# Maturing a Nanobody Against Huntingtin-Interacting Protein K

The target was huntingtin-interacting protein K from Unidentata; the sequence used may be a single domain of it.

Target sequence: MSVIGDRRSREQKAKQEREKELAKVTIKKEDLELIMNEMEISRAAAERSLREHMGNVVDALITLTN

The site considered here was mostly helical. Leu34, Val57, Val58, Leu61 and Ile62 offered greasy surface, while Asp31, Glu38, Asp59, Thr63 and Thr65 added charge or polarity. Lys28, Asn56 and Asn66 lay in loops.

The binder was a nanobody, a single antibody domain that usually contacts its target through three loops, CDR1 to CDR3. Residues are numbered sequentially along each chain, not by an antibody scheme.

Starting binder: EVQLVESGGGLVQAGESLRLSCAASGSISSAKIVGWYRQPPGKQREGVAAITSSGATLYAESVKGRFAISKANAKNTVYLQMNSLRPEDTAVYYCKVDDDGGFYWGQGTQVTVSS

Structure prediction before any mutation:
């Protein structure tokens, strides 16, 4: 139980570092369109998934099927 | 329940080709997505290629133009043709099947590309 506070702080730091890396990600239009079409979701949702997966279209698509 | 067994990995020189196979113990014809992931040394597992139920193929940017995914439903097998291999393609390669009942992973096959 003493680790709960430390874990939350580590998770917040990790989130900030991840967001910095996400900002560097280049999103390809063809990948966005493919995900939007296959999953029938908005551009914003497809873009978010691609950024969360560092531009990896395979990861982004498969995670969305979950 | 579906079991997956990857094969075809090995040690090759940069620029060479390998063809990976993933044999499924059951039908994969109704799978929503079938794909390949890899885990490079010291890194997280990452997606490499996928083929959807509509027949669309997807590739990670690092492998586009070099890798080709296909499946043979009659054989319950998924293939990954890997051409122009590079040292950074070194990883354990896993196949993955996504269907209504959940996700299934294989045991993995090692691919090592030396310069």
């Amino acid at each position: 139980m003493s680790v709960i506070g430390d874990r939350r702080s580590r998770e917040q730091k990790a989130k900030q570092e991840r967001e910095k890396e996400l900002a560097k990600v280049t999103i390809k239009k063809e990948d966005l369109e493919l995900i939007m079409n296959e999953m029938e979701i908005s551009r914003a949702a497809a873009e978010r998934s691609l950024r969360e997966h560092m531009g990896n279209v395979v990861d982004a698509l498969i995670t969305l099927t979950n | 329940e579906v079991q997956l067994v990857e094969s075809g990995g090995g040690l090759v020189q940069a620029g060479e080709s390998l063809r990976l196979s993933c044999a499924a113990s059951g039908s994969i014809s109704s799978a929503k997505i079938v794909g390949w992931y890899r885990q490079p040394p010291g890194k997280q597992r990452e997606g490499v290629a996928a083929i959807t139920s509509s027949g669309a193929t997807l590739y990670a940017e690092s492998v586009k133009g070099r890798f080709a995914i296909s499946k043979a439903n009659a054989k319950n097998t998924v293939y990954l043709q890997m051409n122009s291999l590079r040292p950074e393609d070194t990883a354990v390669y896993y196949c993955k099947v996504d269907d209504d009942g959940g996700f299934y992973w294989g045991q993995g096959t090692q691919v090592t590309v030396s310069s």

The starting design had no confidently predicted placement on the target, so its contacts could not be read. Structures and outcomes alike were computed, not measured: each effect was judged by comparing how favorable the modelled interfaces looked. Each candidate was built on the best design so far, called the template.

## 1. Ser54→Phe with Tyr59→Met

Both mutations fell in CDR2. One replaced a small polar side chain with a large aromatic one; the other exchanged an aromatic ring bearing a hydroxyl for a flexible, sulfur-containing chain. With the pair introduced, the predicted affinity of the binder for the target fell. Neither the template nor the candidate had a reliable modelled placement, so no contacts could explain the drop, and the two mutations could not be separated. The starting design remained the template.

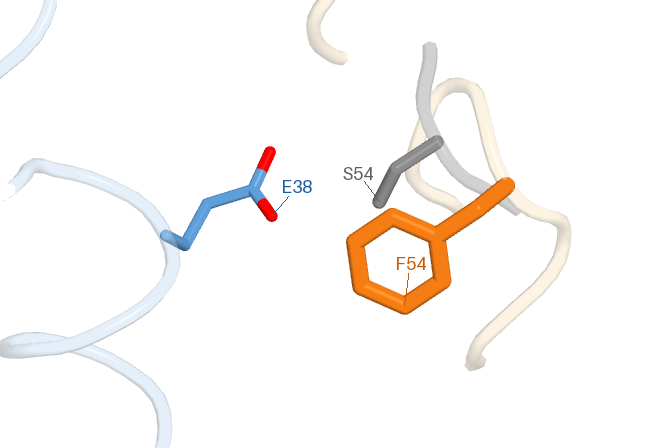
Close-up of Ser54→Phe near target Glu38, with the old side chain in gray, the new one in orange and the target residue in blue. Each close-up shows one of several predicted models, with close polar atoms joined by dashes; some don't hold up in repeat predictions, and the text doesn't count them.

## 2. Ser29→Ala with Leu58→Val

Ser29 sat in CDR1 and Leu58 in CDR2. The first mutation removed a hydroxyl; the second shortened a greasy side chain while keeping it greasy. Placed in the template together, they were predicted to leave binding about where it was. The interface was again unresolved before and after, so the result could not show whether both mutations were neutral or whether one offset the other. The template stayed as it was.

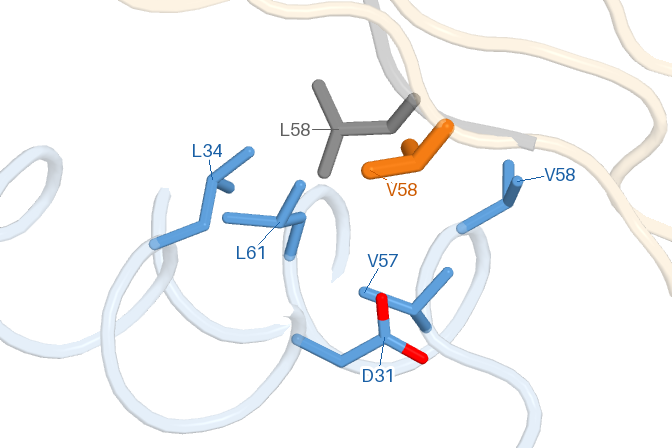
Close-up of Leu58→Val, with target residues Asp31, Leu34, Val57, Val58 and Leu61.

## 3. Phe103→His

Position 103 lay in CDR3, where a purely hydrophobic ring gave way to a polar one. The Phe103→His variant was predicted to be a stronger binder than the template. Phe103 had no dependable modelled contacts, whereas His103 hydrogen-bonded to target Asn66 and rested against it. A plausible reason is that histidine's ring can form a hydrogen bond with a polar asparagine, which phenylalanine's cannot. This candidate became the new template.

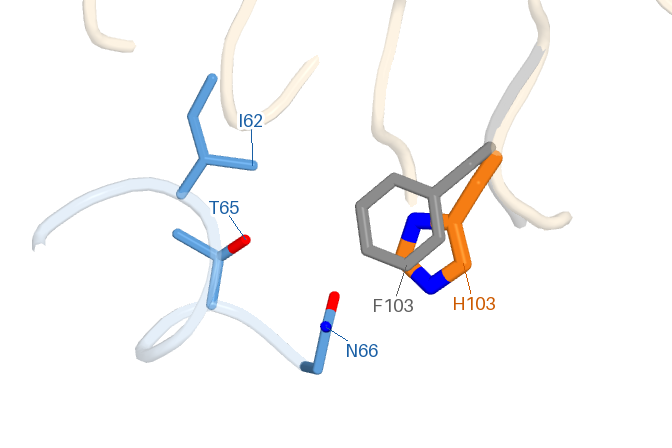
Close-up of Phe103→His, with target residues Ile62, Thr65 and Asn66.

## 4. Lys96→Gly

Lys96, in CDR3, lost its entire side chain here. It is Lys96→Gly that was being evaluated, and the resulting binder was predicted to be about as tight as the template. The lysine had made only marginal contact with target Ile62, and the glycine made no lasting contact at all. Little was there to lose, which may be why the prediction hardly moved. The template kept Lys96.

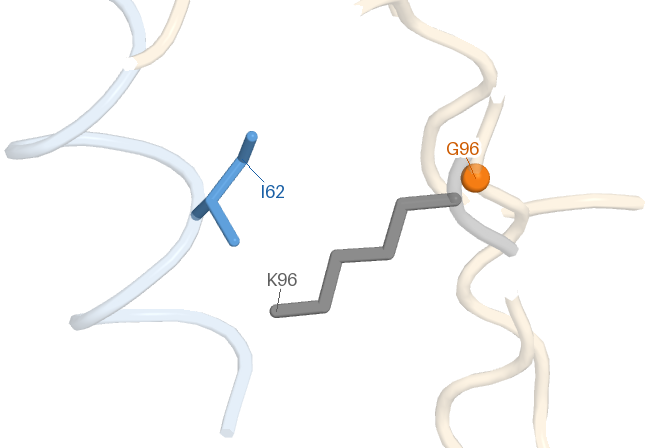
Close-up of Lys96→Gly, with target residue Ile62.

## 5. Ser54→Gly

This candidate returned to position 54 in CDR2, this time removing the side chain on its own. The predicted interface for Ser54→Gly was likely worse than that of the template. In the template, Ser54 had hydrogen-bonded to target Glu38; in the candidate, the modelled placement was no longer reliable. Glycine has no hydroxyl with which to replace that bond, which probably contributed to the loss. Ser54 stayed in the template.

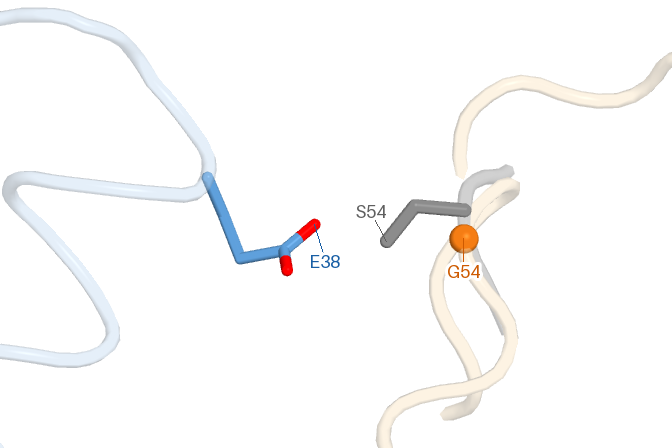
Close-up of Ser54→Gly, with target residue Glu38.

## 6. Asp98→Asn with His103→Pro

Both mutations were in CDR3. The first turned a negatively charged acid into its neutral amide; the second replaced the polar histidine ring with proline. With both introduced, predicted affinity for the target held roughly steady. Asp98 had only grazed Ile62 and Thr65, while Asn98 hydrogen-bonded to Thr65 and Asn66. Meanwhile, His103 had bonded to and rested against Asn66, and Pro103 touched nothing consistently. A gain at one position may have paid for a loss at the other, though the pair alone could not prove it. The template was unchanged.

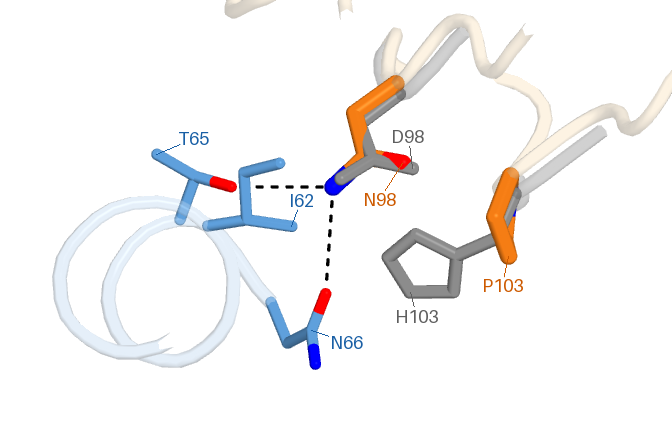
Close-up of Asp98→Asn and His103→Pro, with target residues Ile62, Thr65 and Asn66.

## 7. Ser54→Asp with Leu58→Asp

Two CDR2 residues became aspartates, adding two negative charges. Placed in the template, the pair was predicted to shift binding strongly and unfavorably. Ser54 had hydrogen-bonded to Glu38, and Leu58 had nestled among Leu34, Val57 and Leu61; the candidate had no trustworthy placement to compare. Negative charge suits neither an acidic glutamate nor a greasy pocket, so either mutation could have done harm, and their shares remained unknown. The template was retained.

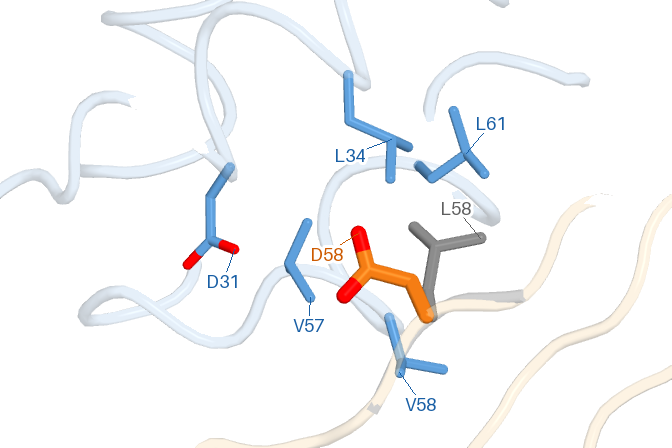
Close-up of Leu58→Asp, laid onto the earlier design's pose, with target residues Asp31, Leu34, Val57, Val58 and Leu61.

## 8. Ile33→Lys

Ile33, in CDR1, was exchanged for a long, positively charged side chain. The Ile33→Lys variant was predicted to be a weaker binder than the template. The isoleucine had been tucked against Leu61, Ile62 and Thr65 of the target, and the candidate lost its confident modelled placement. Putting a charge beside a leucine and an isoleucine probably cost more than it returned. Ile33 stayed.

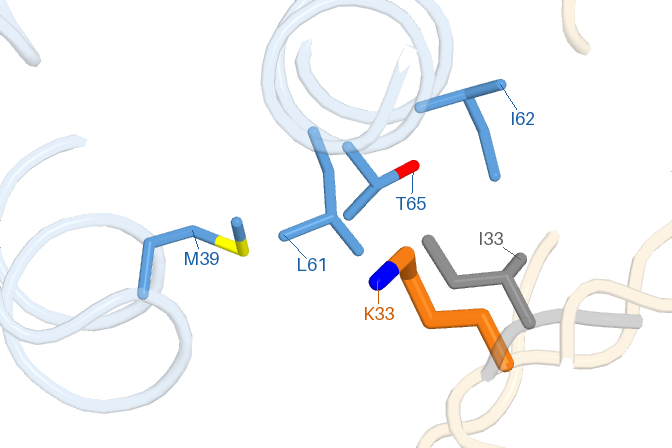
Close-up of Ile33→Lys, with target residues Met39, Leu61, Ile62 and Thr65.

## 9. Asp98→Asn

Here the acid-to-amide change at CDR3 position 98 was made alone, with His103 left in place. The resulting binder was predicted to be far tighter than the template. Asp98's slight contact with Ile62 and Thr65 gave way to hydrogen bonds from Asn98 to Thr65 and Asn66. Elsewhere, Lys32 came to lie against Thr65 and Leu58 against Val58, while His103 lost its hydrogen bond to Asn66. The neutral amide probably suited these polar neighbors better than a charged acid did. Because trial 6 had started from the same template, the comparison also implied that His103→Pro had cancelled most of this gain. Asn98 entered the new template.

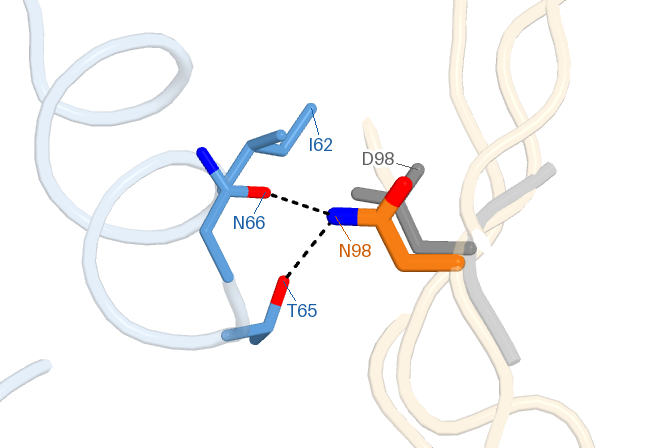
Close-up of Asp98→Asn, with target residues Ile62, Thr65 and Asn66.

## 10. Ile33→Met with Asn98→Trp

One mutation exchanged a branched greasy side chain in CDR1 for a more flexible one; the other replaced the CDR3 amide with a large aromatic group. The predicted interface for the pair was likely far worse than that of the template. Ile33 had been in contact with Leu61, Ile62 and Thr65, and Asn98 had hydrogen-bonded to Thr65 and Asn66. No reliable placement survived. Tryptophan's bulk in place of a compact amide is one possible cause, but the blame could not be divided. The template kept both original residues.

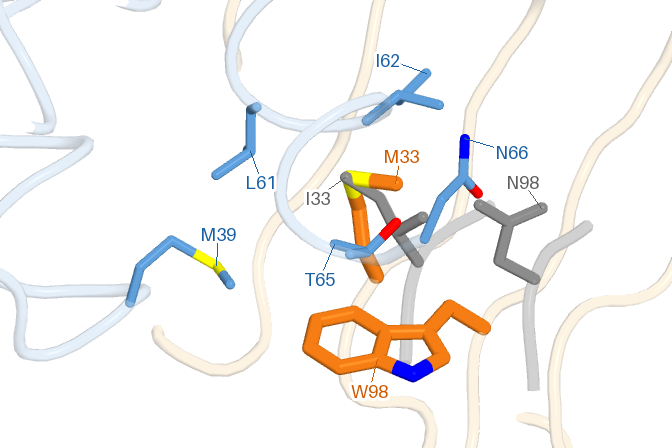
Close-up of Ile33→Met and Asn98→Trp, with target residues Met39, Leu61, Ile62, Thr65 and Asn66.

## 11. Leu58→Phe

At CDR2 position 58, a flat aromatic ring replaced leucine's branched chain. With Leu58→Phe introduced, predicted affinity for the target fell. Leucine had touched Leu34, Val57, Val58 and Leu61. Phenylalanine kept three of these but exchanged Val58 for the acidic Glu38. The larger ring may simply have fitted this greasy patch less well. Leu58 remained in the template.

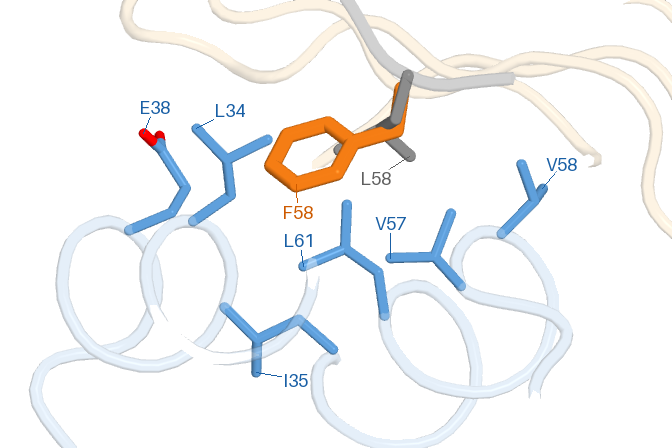
Close-up of Leu58→Phe, with target residues Leu34, Ile35, Glu38, Val57, Val58 and Leu61.

## 12. Ala56→Arg

Ala56, also in CDR2, was replaced by a long, positively charged side chain. Placed in the template, Ala56→Arg was predicted to leave binding about where it was. Alanine had only skimmed Leu34 and Glu38; arginine lay against Leu34, and Lys32 gained a hydrogen bond to the backbone of Thr65. No salt bridge to Glu38 appeared, despite the opposite charges. The extra contacts did not explain why the prediction failed to improve. The template kept Ala56.

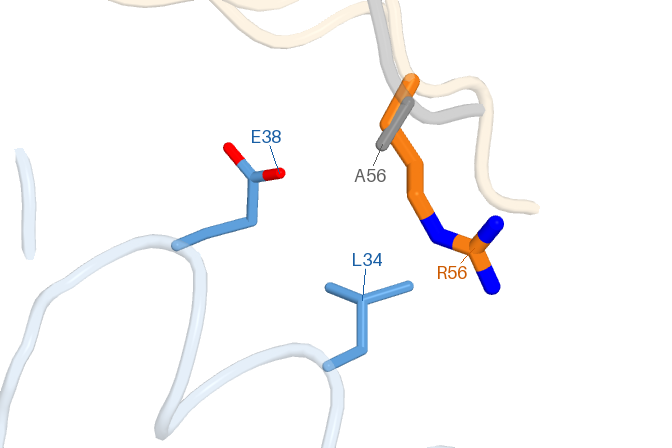
Close-up of Ala56→Arg, with target residues Leu34 and Glu38.

## 13. Asn98→His

The CDR3 amide at position 98 became a larger polar ring. The Asn98→His variant was predicted to be a far weaker binder than the template. His98 kept a hydrogen bond to Thr65 and pressed against it, but lost the one to Asn66, which His103 now formed instead. Contacts from Lys32 to Thr65 and from Leu58 to Val58 vanished, as did a salt bridge between the binder's Lys64 and the target's Glu30. The bulkier ring may have disturbed the fit around it. Asn98 stayed.

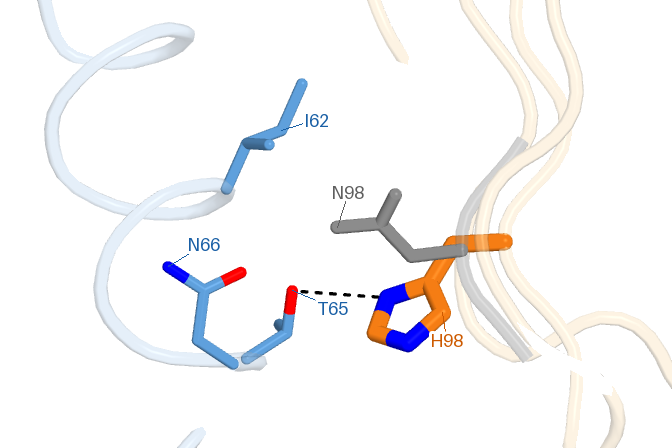
Close-up of Asn98→His, with target residues Ile62, Thr65 and Asn66.

## 14. Ala56→Val with Leu58→Val

Both CDR2 positions became valine, one side chain growing and the other shrinking. It is this pair that was being evaluated, and the resulting binder was predicted to be tighter than the template. Val56 settled against Glu38, which Ala56 had scarcely reached, while Val58 kept all of leucine's partners: Leu34, Val57, Val58 and Leu61. Compact greasy side chains may suit this patch, but the two contributions were not separated. Both mutations entered the new template.

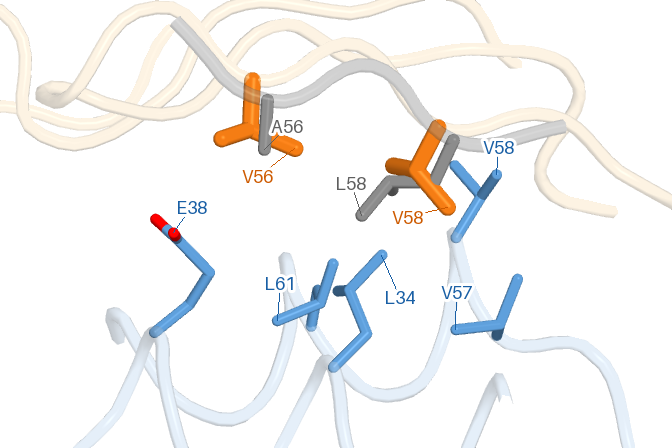
Close-up of Leu58→Val and Ala56→Val, with target residues Leu34, Glu38, Val57, Val58 and Leu61.

## 15. Asp100→His

This mutation replaced an acid in CDR3 with a polar ring. The predicted interface for Asp100→His was likely about equal to that of the template. Neither side chain held a lasting contact with the target, which fits the flat result. Val58 did lose its contact with Val57, and Lys96 its contact with Ile62, without a clear predicted penalty. The template kept Asp100.

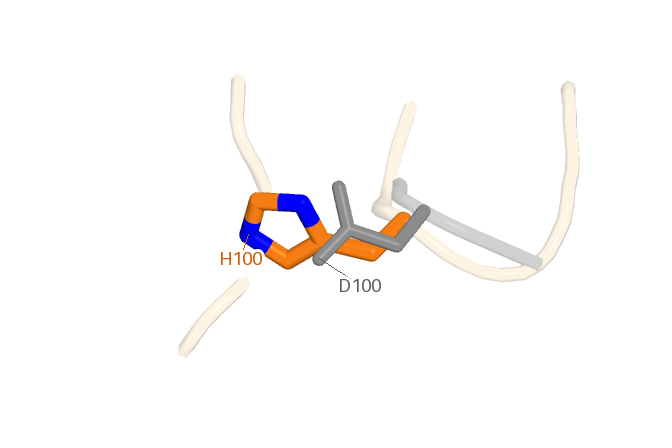
Close-up of Asp100→His, where no target residue is close enough to be drawn.

## 16. Gly101→Tyr

Gly101, the neighboring CDR3 residue, gained a large aromatic side chain. With Gly101→Tyr introduced, predicted affinity for the target held about steady. Neither residue made steady contact with the target; the only noted gain was Val56 reaching Leu34. Size alone apparently brought little where the side chain did not meet the target. Gly101 stayed in the template.

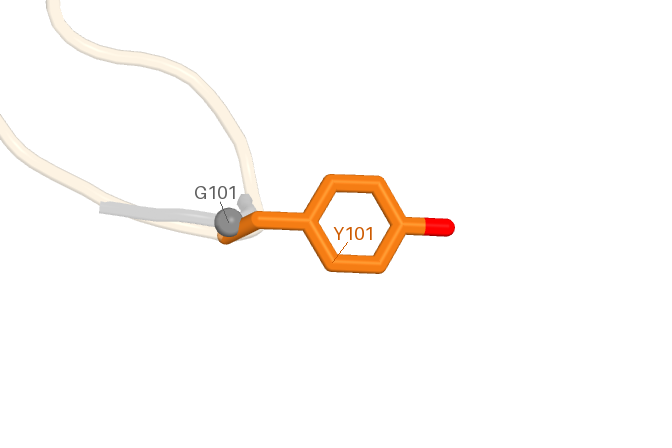
Close-up of Gly101→Tyr, where no target residue is close enough to be drawn.

## The final design

The overall best was the candidate from trial 14, carrying Phe103→His, Asp98→Asn, Ala56→Val and Leu58→Val. It was predicted to bind far better than the starting design, with moderate confidence in its modelled interface.

Final binder: EVQLVESGGGLVQAGESLRLSCAASGSISSAKIVGWYRQPPGKQREGVAAITSSGVTVYAESVKGRFAISKANAKNTVYLQMNSLRPEDTAVYYCKVNDDGGHYWGQGTQVTVSS

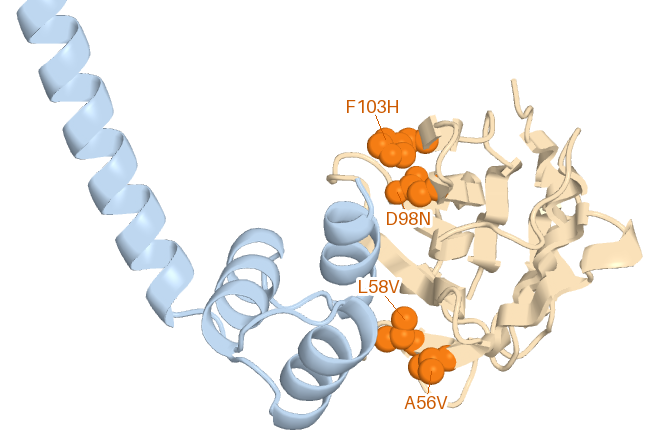
The whole final complex, with the target in pale blue, the binder in pale orange and the side chains that differ from the start as orange spheres.

## What this target wants from a binder

The predictions favored a greasy center with polar contacts around it. Ile33 met Leu61, Ile62 and Thr65, and Val58 met Leu34, Val57, Val58 and Leu61. Position 33 favored isoleucine over lysine; methionine was tried only alongside another mutation, so its effect is open. Position 58 favored compact, branched greasy side chains over phenylalanine. Aspartate there looked unpromising, though it was tested only with a second aspartate. Valine at 56 and 58 was favored as a pair.

At position 98, the predictions favored asparagine, small, neutral and able to hydrogen-bond with Thr65 and Asn66. Aspartate and histidine each fared far worse in direct comparisons, and tryptophan failed in a pair. At 103, histidine was favored over phenylalanine, and by inference over proline. Serine at 54 was worth keeping for its hydrogen bond to Glu38: glycine was predicted to be worse, and added negative charge there is best avoided.

Untested residues also contributed to the final model. Thr52 hydrogen-bonded to Glu38, Tyr37 to Asp59, and the backbone of Gly47 to Asn56, while Glu61 formed a salt bridge with Lys28. These are reasonable to preserve. Positions 100 and 101 made no steady contact, and the single changes tried there offered no clear predicted benefit.